Student: Which surface does this 64-residue minibinder cover on its target, a globin domain-containing protein from Lipomyces?

The target is: MAVADPITISLTTDEIALVQDSWAEATTPNAANGDEPATAIASILYNGLFSLHPELKELFDDINSQSASLGAVLGVAIGALSDIESITPALESLGKLHGRIPSVQPEHFDVVGKILIATLSDKFGEKWTLELQTPWVKVYAYVSGRIVASMLAVRDANV

The starting binder is: QEKLFRYFRKMTTSELVEMLEEMARDFDENAPSMSDEEVEEKYSEISALLMVLAESMLEDRRSQ

Computed backbone of the complex, before any changes:
Amino acid sequence: MAVADPITISLTTDEIALVQDSWAEATTPNAANGDEPATAIASILYNGLFSLHPELKELFDDINSQSASLGAVLGVAIGALSDIESITPALESLGKLHGRIPSVQPEHFDVVGKILIATLSDKFGEKWTLELQTPWVKVYAYVSGRIVASMLAVRDANV
Amino acid sequence: QEKLFRYFRKMTTSELVEMLEEMARDFDENAPSMSDEEVEEKYSEISALLMVLAESMLEDRRSQ
């Protein structure tokens, strides 16, 4: 098996601040909506995934606890962008966990990524610029890439 | 579990990051020998920690 280059991320200090500030804004509690900001985003992502892949919904119906973990993973990675290596082992552990769920596929993470960007674009409207989108795409690619690589490695060892 | 959340919420963001690193390392060392039930329990513990850590990071940023 050929060894792939390590998955890495390179963001400027300004790009880190843009992602962290927009995440904090996107997850700010709204008094009218009752305040589940990171869980609310995770619910939107999972509902979008299930709309496109309904076969996953029954697998994840015991999974109301799982929707909180996606929002939490994103929040932790975003909060740790200045020292992302501190949480990369946790991303790899999560990948190993996903490797024990045979129906989860790499393409599902791509779908979630597209829904995330669309959700943020809708939320920020005209404030959603290419300058803001570019670092967000890099962050999600890093998070999902570490999880997927670890997930596939576990499955290949068990087949 | 509410007991885990109360425990983690007493910790600083730095302490939570250190604990996350320790739990991930422990999981990686032991995962090949763990049953599915043990993996599920570890996942629940890591998930609780991640939820509190994400809250703590947002609170720190908003408090600046």
């Amino acid at each position: 098996m050929a060894v792939a280059d390590p998955i890495t991320i390179s963001l400027t200090t300004d790009e880190i601040a843009l992602v962290q500030d927009s995440w904090a804004e996107a997850t700010t509690p709204n008094a009218a909506n009752g305040d589940e900001p990171a869980t609310a985003i995770a619910s939107i992502l999972y509902n979008g995934l299930f709309s496109l892949h309904p076969e996953l919904k029954e697998l994840f119906d015991d999974i109301n606890s799982q929707s909180a973990s996606l929002g939490a993973v994103l929040g932790v990675a975003i909060g740790a962008l200045s020292d992302i290596e501190s949480i990369t082992p946790a991303l790899e552990s999560l990948g190993k966990l996903h490797g024990r769920i045979p129906s989860v596929q790499p393409e599902h993470f791509d779908v979630v990524g597209k829904i995330l960007i669309a959700t943020l674009s809708d939320k920020f409207g005209e404030k959603w610029t290419l300058e803001l989108q570019t670092p967000w795409v890099k962050v999600y690619a890093y998070v999902s890439g570490r999880i997927v690589a670890s997930m596939l490695a576990v499955r290949d060892a068990n087949v | 579990q509410e007991k885990l959340f109360r425990y983690f919420r007493k910790m600083t963001t730095s302490e939570l990051v250190e604990m996350l690193e320790e739990m991930a390392r422990d999981f990686d060392e032991n995962a090949p020998s763990m049953s599915d039930e043990e993996v599920e329990e570890k996942y629940s513990e890591i998930s609780a920690l991640l939820m509190v850590l994400a809250e703590s990071m947002l609170e720190d940023r908003r408090s600046q």

Tutor: A mostly helical one. Binder helix 2 lies along the target from Ser86 to Arg100. Helix 3 runs from the target's Arg100, across a nonpolar patch around Ala72 and Val76, to a polar edge at Gln20, Asp21 and Thr27. All the structures and binding outcomes we discuss are computed, and none is measured.

Student: Would p.Tyr43Gly, in helix 3, strengthen how the binder grips the target?

Tutor: Yes, it strengthens predicted binding. The tyrosine rests against the target's Gln66, Leu94 and Leu97, whereas glycine only grazes that area. Binder Ser47 also replaces Met51 against target Ala68. Lost contacts hardly explain a gain, but removing the ring may let the helix settle better. This candidate becomes the best design so far.

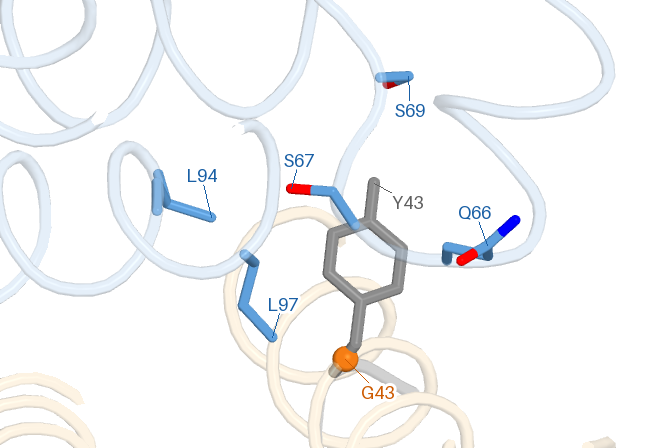
The p.Tyr43Gly site, with the old side chain gray, the new residue orange, and target Gln66, Ser67, Ser69, Leu94 and Leu97 blue. Here and below, any dashes link polar atoms that lie close in one sampled model; some don't hold up in repeat predictions, and the text doesn't count them.

Student: After adding p.Arg62Glu, near the end of helix 3, does the binder bind more or less avidly?

Tutor: Less avidly, the prediction says. Arginine hydrogen-bonds to the target's Thr27 and Thr28 and to the backbone of its Ala24 and Thr27. Glutamate finds no lasting partner, probably because it cannot donate those bonds.

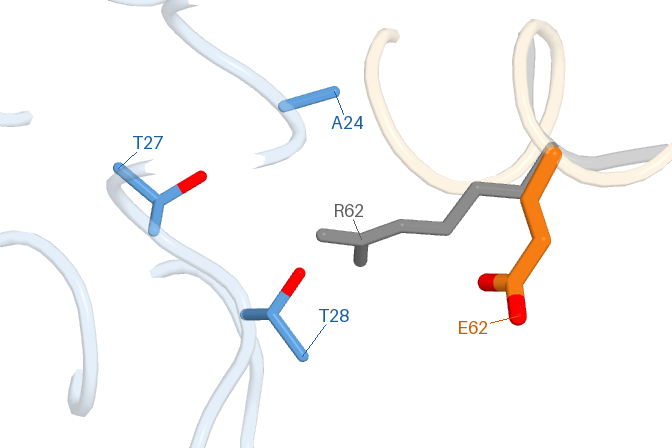
The p.Arg62Glu substitution beside target Ala24, Thr27 and Thr28.

Student: Would you expect p.Arg62Asp to loosen the binder's hold?

Tutor: Yes, the modelled hold loosens. Aspartate, also acidic and shorter still, forfeits the same hydrogen bonds. Binder Arg61 gains contact with target Asp21, while binder Leu20 leaves target Ile87. Arg62 stays.

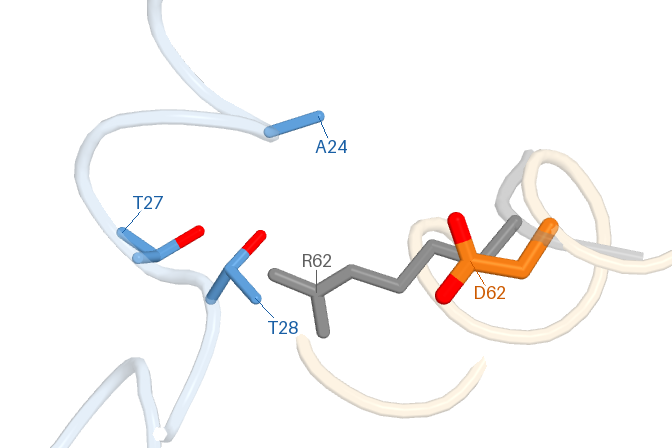
The p.Arg62Asp substitution beside target Ala24, Thr27 and Thr28.

Student: Would p.Leu20His in helix 2, with p.Leu50Phe in helix 3, strengthen the grip?

Tutor: No, the predicted grip is far weaker. In the best design so far, Leu20 meets target Ile87 and Ala90, and Leu50 meets target Val76 and Leu94. This candidate cannot be placed reliably, so its contacts are unknown. Polar histidine may suit that greasy site poorly, but the pair does not separate the two effects.

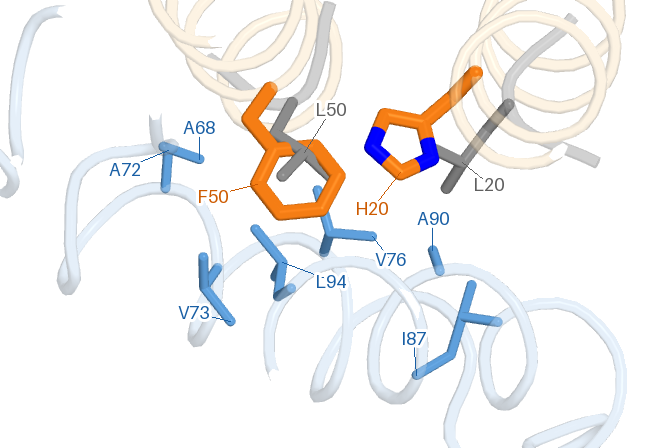
The p.Leu20His and p.Leu50Phe substitutions with target Ala72, Val73, Val76, Ile87, Ala90 and Leu94.

Student: After p.Leu20Met and p.Asp28Glu, both in helix 2, is binding more or less avid?

Tutor: Much less avid, as computed. Methionine still touches target Ile87 and Ala90. Glutamate keeps aspartate's salt bridge to target Lys96 but drops its hydrogen bond to Ser93. Binder Leu50 and Leu58 also lose target Leu94 and Trp23, respectively, so either longer side chain might be shifting the whole binder.

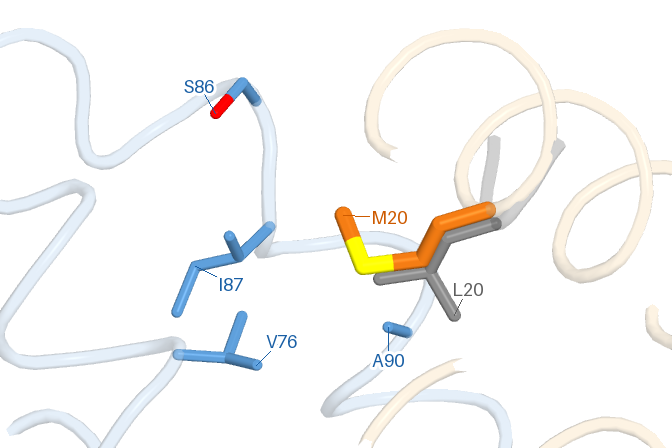
The p.Leu20Met substitution among target Val76, Ser86, Ile87 and Ala90.

Student: Would you expect p.Leu20Ile alone to loosen the hold?

Tutor: Yes, it is predicted to loosen greatly. Isoleucine loses target Ile87 and only brushes Ala90, and the binder's Ala24 comes off Ala90 too. Isoleucine is as greasy as leucine but branches nearer the backbone, which suggests that this site is sensitive to shape.

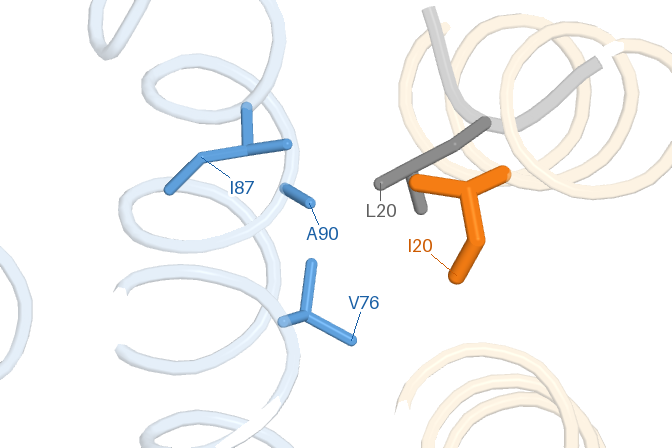
The p.Leu20Ile substitution near target Val76, Ile87 and Ala90.

Student: Would p.Val39Thr with p.Gly43Gln, a turn apart in helix 3, strengthen the grip?

Tutor: No, they weaken the modelled grip. Valine leans on target Arg100, which the more polar threonine scarcely reaches. Glutamine gains a firmer contact with target Leu97, but binder Ser47 trades target Ala68 for a hydrogen bond to Ser69, and binder Leu50 loses target Leu94. Renewed bulk at position 43 may be unhelpful, though either substitution could be responsible.

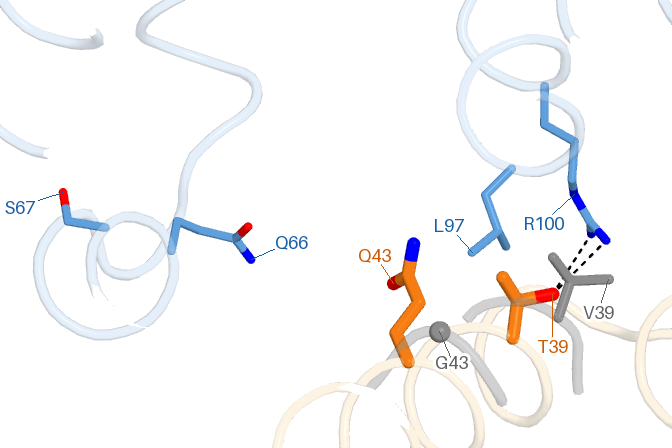
The p.Val39Thr and p.Gly43Gln substitutions with target Gln66, Ser67, Leu97 and Arg100.

Student: After p.Phe27Tyr in helix 2 and p.Glu40Arg in helix 3, does it bind more or less avidly?

Tutor: Far less avidly, by prediction. Phenylalanine lies against target Ser93, Lys96 and Leu97, and tyrosine retains only Leu97. Arginine gives up glutamate's contact with target Gln66 and just skims Ser65. Binder Leu20 also loses target Ile87. This candidate cannot tell us whether the added hydroxyl or the reversed charge matters more.

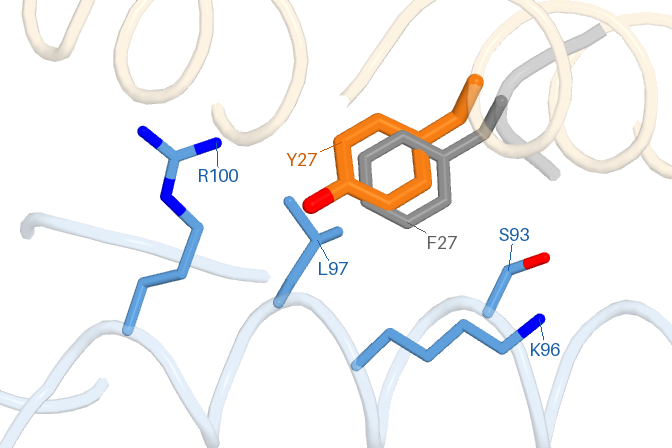
The p.Phe27Tyr substitution beside target Ser93, Lys96, Leu97 and Arg100.

Student: Would p.Leu50Phe with p.Arg61His, both in helix 3, strengthen the grip?

Tutor: Yes, computed binding strengthens. Phenylalanine keeps leucine's contacts with target Val76 and Leu94 and adds Ala72, Val73 and Ala90, plausibly filling that nonpolar patch better. Histidine stays against target Gln20, without arginine's hydrogen bond there, and swaps the salt bridge to Asp21 for a hydrogen bond. Neither earns sole credit, and both enter the best design so far. In hindsight, His20 looks the likelier problem in the earlier Phe50 candidate.

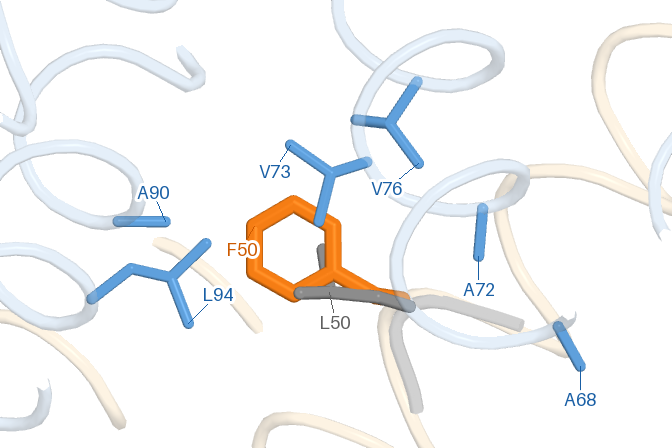
The p.Leu50Phe substitution among target Ala68, Ala72, Val73, Val76, Ala90 and Leu94.

Student: Would you expect p.Ala24Tyr in helix 2, with p.Met34His in the following loop, to loosen the hold?

Tutor: Yes, the predicted hold loosens sharply. The binder's alanine sits against target Pro89 and Ala90, with a backbone hydrogen bond to Ser93. Tyrosine touches those residues without that bond, while binder Phe27, Phe50 and Met57 lose some contact, as though the ring wedges the proteins apart. Position 34 goes from no stable contact to grazing target Arg100, so I suspect the tyrosine, without proof.

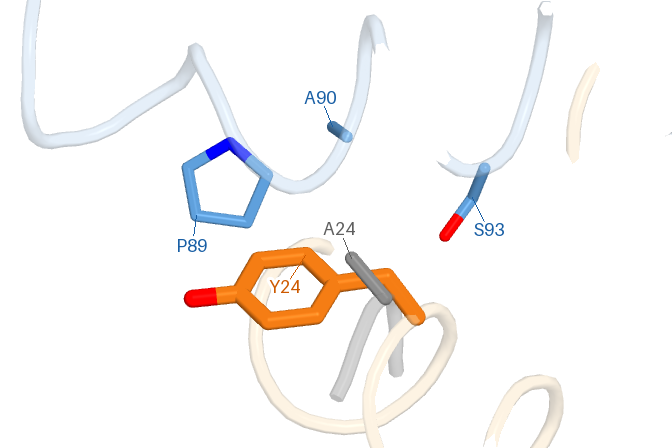
The p.Ala24Tyr substitution against target Pro89, Ala90 and Ser93.

Student: After p.Asp28Glu in helix 2 and p.Met57Val in helix 3, is binding more or less avid?

Tutor: Far less avid in the model, which finds no trustworthy arrangement of the complex. Beforehand, Asp28 pairs with target Lys96, and Met57 stretches over target Val76, Gly79 and Ala80. Valine may be too short for that, but Glu28 also appears in an earlier candidate that fares badly, so the cause stays open.

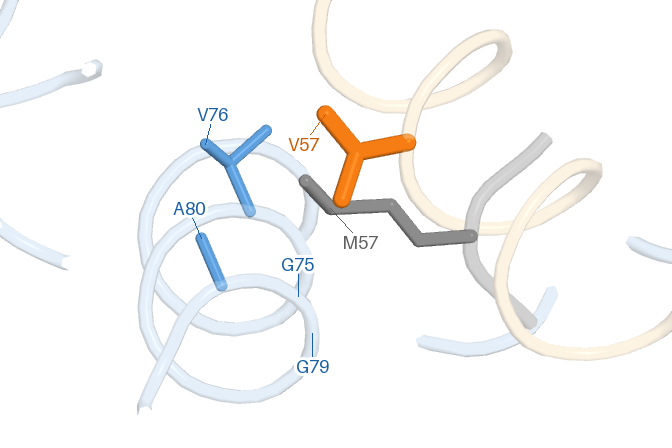
The p.Met57Val substitution near target Gly75, Val76, Gly79 and Ala80.

Student: Would you expect p.Val39Ile and p.Leu58Gln, toward opposite ends of helix 3, to loosen the hold?

Tutor: Yes, it loosens in the prediction. Isoleucine meets target Arg100 just as valine does. Leu58 nestles against target Trp23 and Ala24, whereas glutamine leaves Trp23 and hydrogen-bonds to Thr27. Binder Arg62 meanwhile loses bonds to target Ala24 and Thr27, so glutamine may be competing with its neighbour.

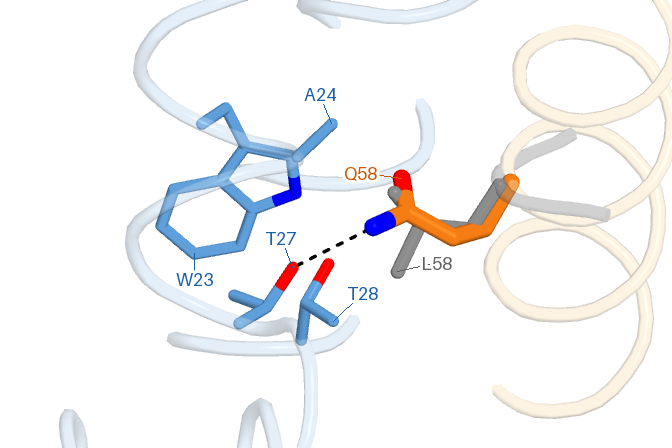
The p.Leu58Gln substitution beside target Trp23, Ala24, Thr27 and Thr28.

Student: Would p.Leu53His, in the middle of helix 3, strengthen the grip?

Tutor: No, it greatly weakens the computed grip. Both residues touch target Val76, but binder Ala24 loses its contacts with target Pro89, Ala90 and Ser93, despite gains elsewhere. A polar ring in this nonpolar spot may disturb how helix 2 sits.

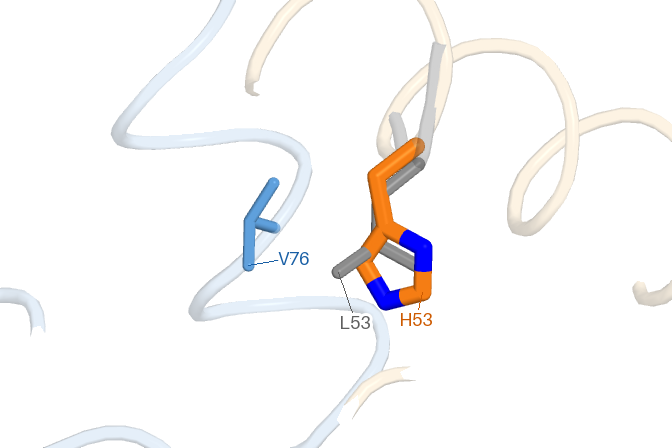
The p.Leu53His substitution next to target Val76.

Student: And after p.Leu53Met, does it bind more or less avidly?

Tutor: Less avidly than the best design so far, though the predicted cost is smaller than histidine's. Methionine keeps target Val76, but binder Met57 loses target Ala80 and binder Arg62 loses a bond to target Thr27. Staying nonpolar seems to help, while leucine's shape apparently fits better.

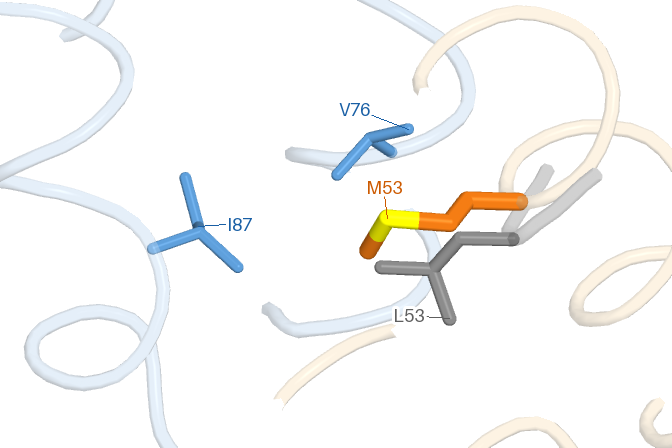
The p.Leu53Met substitution with target Val76 and Ile87.

Student: Would you expect p.Glu45Gln and p.Ile46Phe, neighbours in helix 3, to loosen the hold?

Tutor: No, they tighten the modelled hold. Isoleucine hardly reaches target Ser93 and Leu94, while the larger phenylalanine settles against Ser93 and Leu97. Binder Ala24 does lose its backbone bond to that serine. Position 45 has no persistent target contact either way, so the ring is the more visible explanation, though removing a charge could contribute. Both are carried forward.

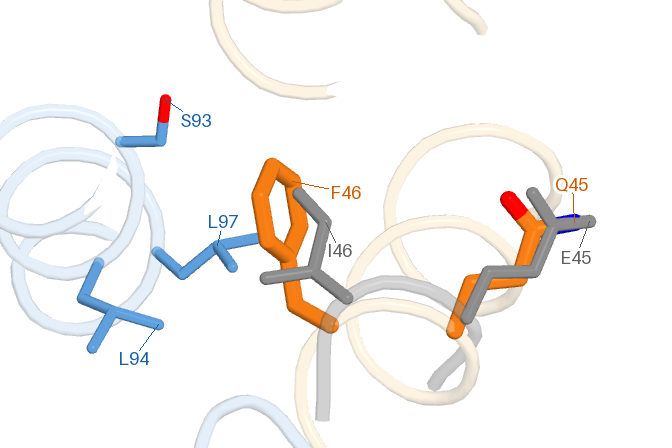
The p.Glu45Gln and p.Ile46Phe substitutions with target Ser93, Leu94 and Leu97.

Student: Would p.Phe50His with p.Leu58Tyr strengthen the grip?

Tutor: No, predicted binding is much weaker. Histidine keeps target Ala72, Val73 and Leu94 but loses Ala68, Val76 and Ala90. Tyrosine keeps target Ala24 and exchanges Trp23 and Pro37 for Pro29, while binder Arg62 loses its bonds to the target backbone. New hydrogen bonds elsewhere do not compensate. Both substitutions add polarity at nonpolar contacts, and either may be costly.

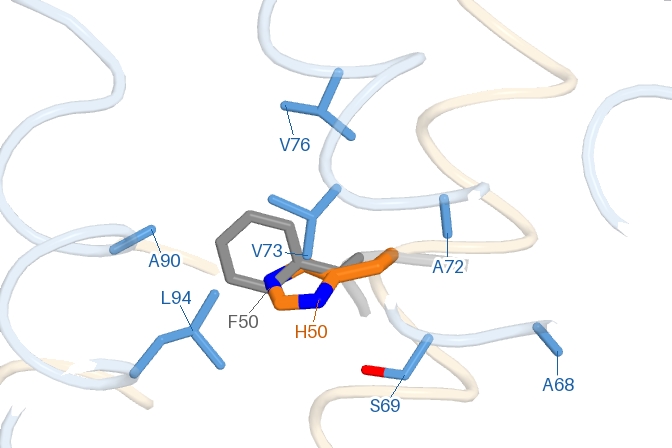
The p.Phe50His substitution among target Ala68, Ala72, Val73, Val76, Ala90 and Leu94.

Student: After p.Phe27Tyr by itself, is binding more or less avid?

Tutor: Apparently neither; computed binding looks about the same, and Phe27 stays. Either ring lies against target Ser93, Lys96 and Leu97. That casts suspicion on p.Glu40Arg in the earlier pair, although the surrounding binder now differs.

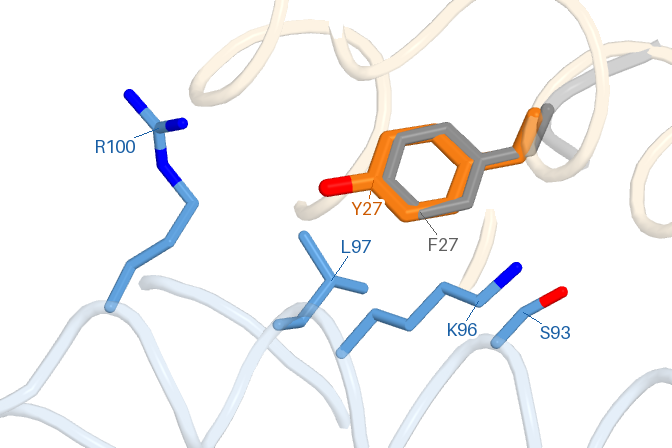
The p.Phe27Tyr substitution with target Ser93, Lys96, Leu97 and Arg100.

Student: Would you expect p.Phe27Gln with p.Val39Glu to loosen the hold?

Tutor: Yes, the expected hold is far looser, with no dependable placement from which to read contacts. The pair removes the ring lying on target Ser93, Lys96 and Leu97 and the valine against target Arg100. Lysine and arginine have long hydrocarbon stems, so nonpolar partners may suit them here despite their charged tips.

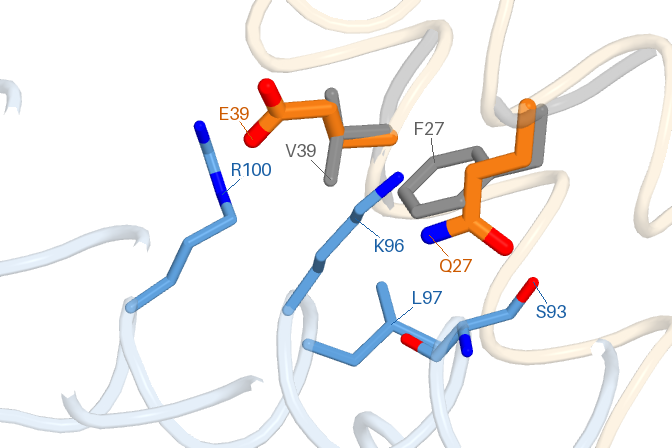
The p.Phe27Gln and p.Val39Glu substitutions, laid onto the earlier design's pose, beside target Ser93, Lys96, Leu97 and Arg100.

Student: Would p.Val17Thr in helix 2, with p.His61Tyr in helix 3, strengthen the grip?

Tutor: No, predicted binding stays roughly where it is, and neither is kept. Threonine loses only valine's faint touch on target Ser86. Tyrosine, like histidine, rests on target Gln20 and hydrogen-bonds to Asp21, and its extra reach to target Ala24 brings no evident net gain.

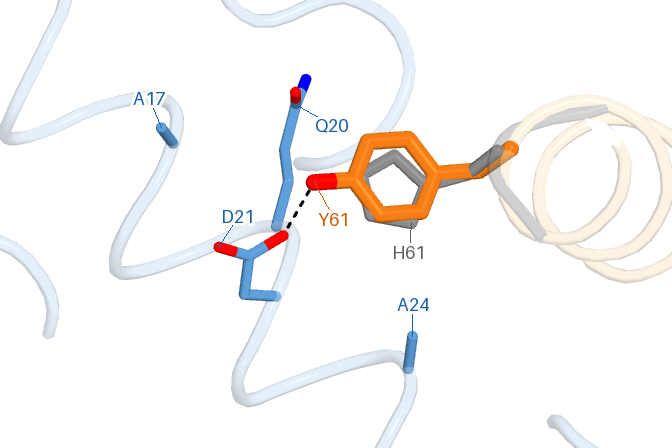
The p.His61Tyr substitution near target Ala17, Gln20, Asp21 and Ala24.

Student: Which design is best overall?

Tutor: The one carrying p.Tyr43Gly, p.Glu45Gln, p.Ile46Phe, p.Leu50Phe and p.Arg61His. It is predicted to bind far better than the start, with a confidently modelled interface.

Its sequence is: QEKLFRYFRKMTTSELVEMLEEMARDFDENAPSMSDEEVEEKGSQFSALFMVLAESMLEDHRSQ

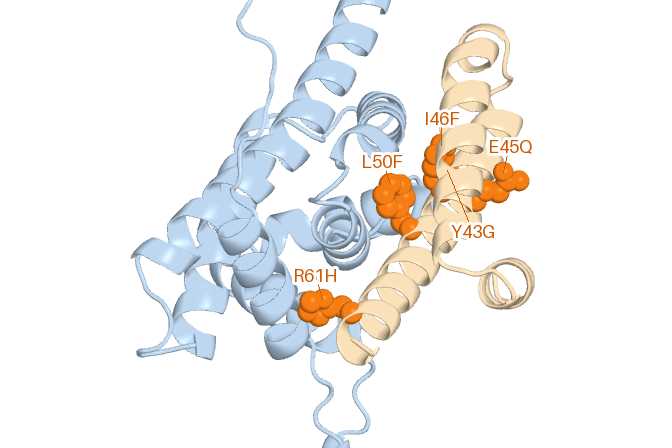
The whole final complex, with the target pale blue, the binder pale orange and the side chains that differ from the start as orange spheres.

Student: So what does this target want from a binder?

Tutor: The predictions favor a closely fitted nonpolar centre. Binder Phe50 covers the target patch around Val73, Val76 and Leu94, while binder Phe46 and an aromatic ring at 27 cover target Ser93 and Leu97. They favor leucine at binder positions 20 and 53, glycine at 43 and, less certainly, a small residue at 24 and nonpolar Val39, Met57 and Leu58.

At the edges, they favor binder Arg62 donating hydrogen bonds around target Thr27, histidine or tyrosine at 61 facing target Asp21, and binder Asp28 and Asp36 paired with target Lys96 and Arg100. They argue against acids at binder position 62, histidine at 53, and even the mild-looking isoleucine at 20 or methionine at 53. On the evidence of paired substitutions only, they also discourage bulk at 24, glutamate at 28, arginine at 40 and more polar side chains at 39, 50 and 58.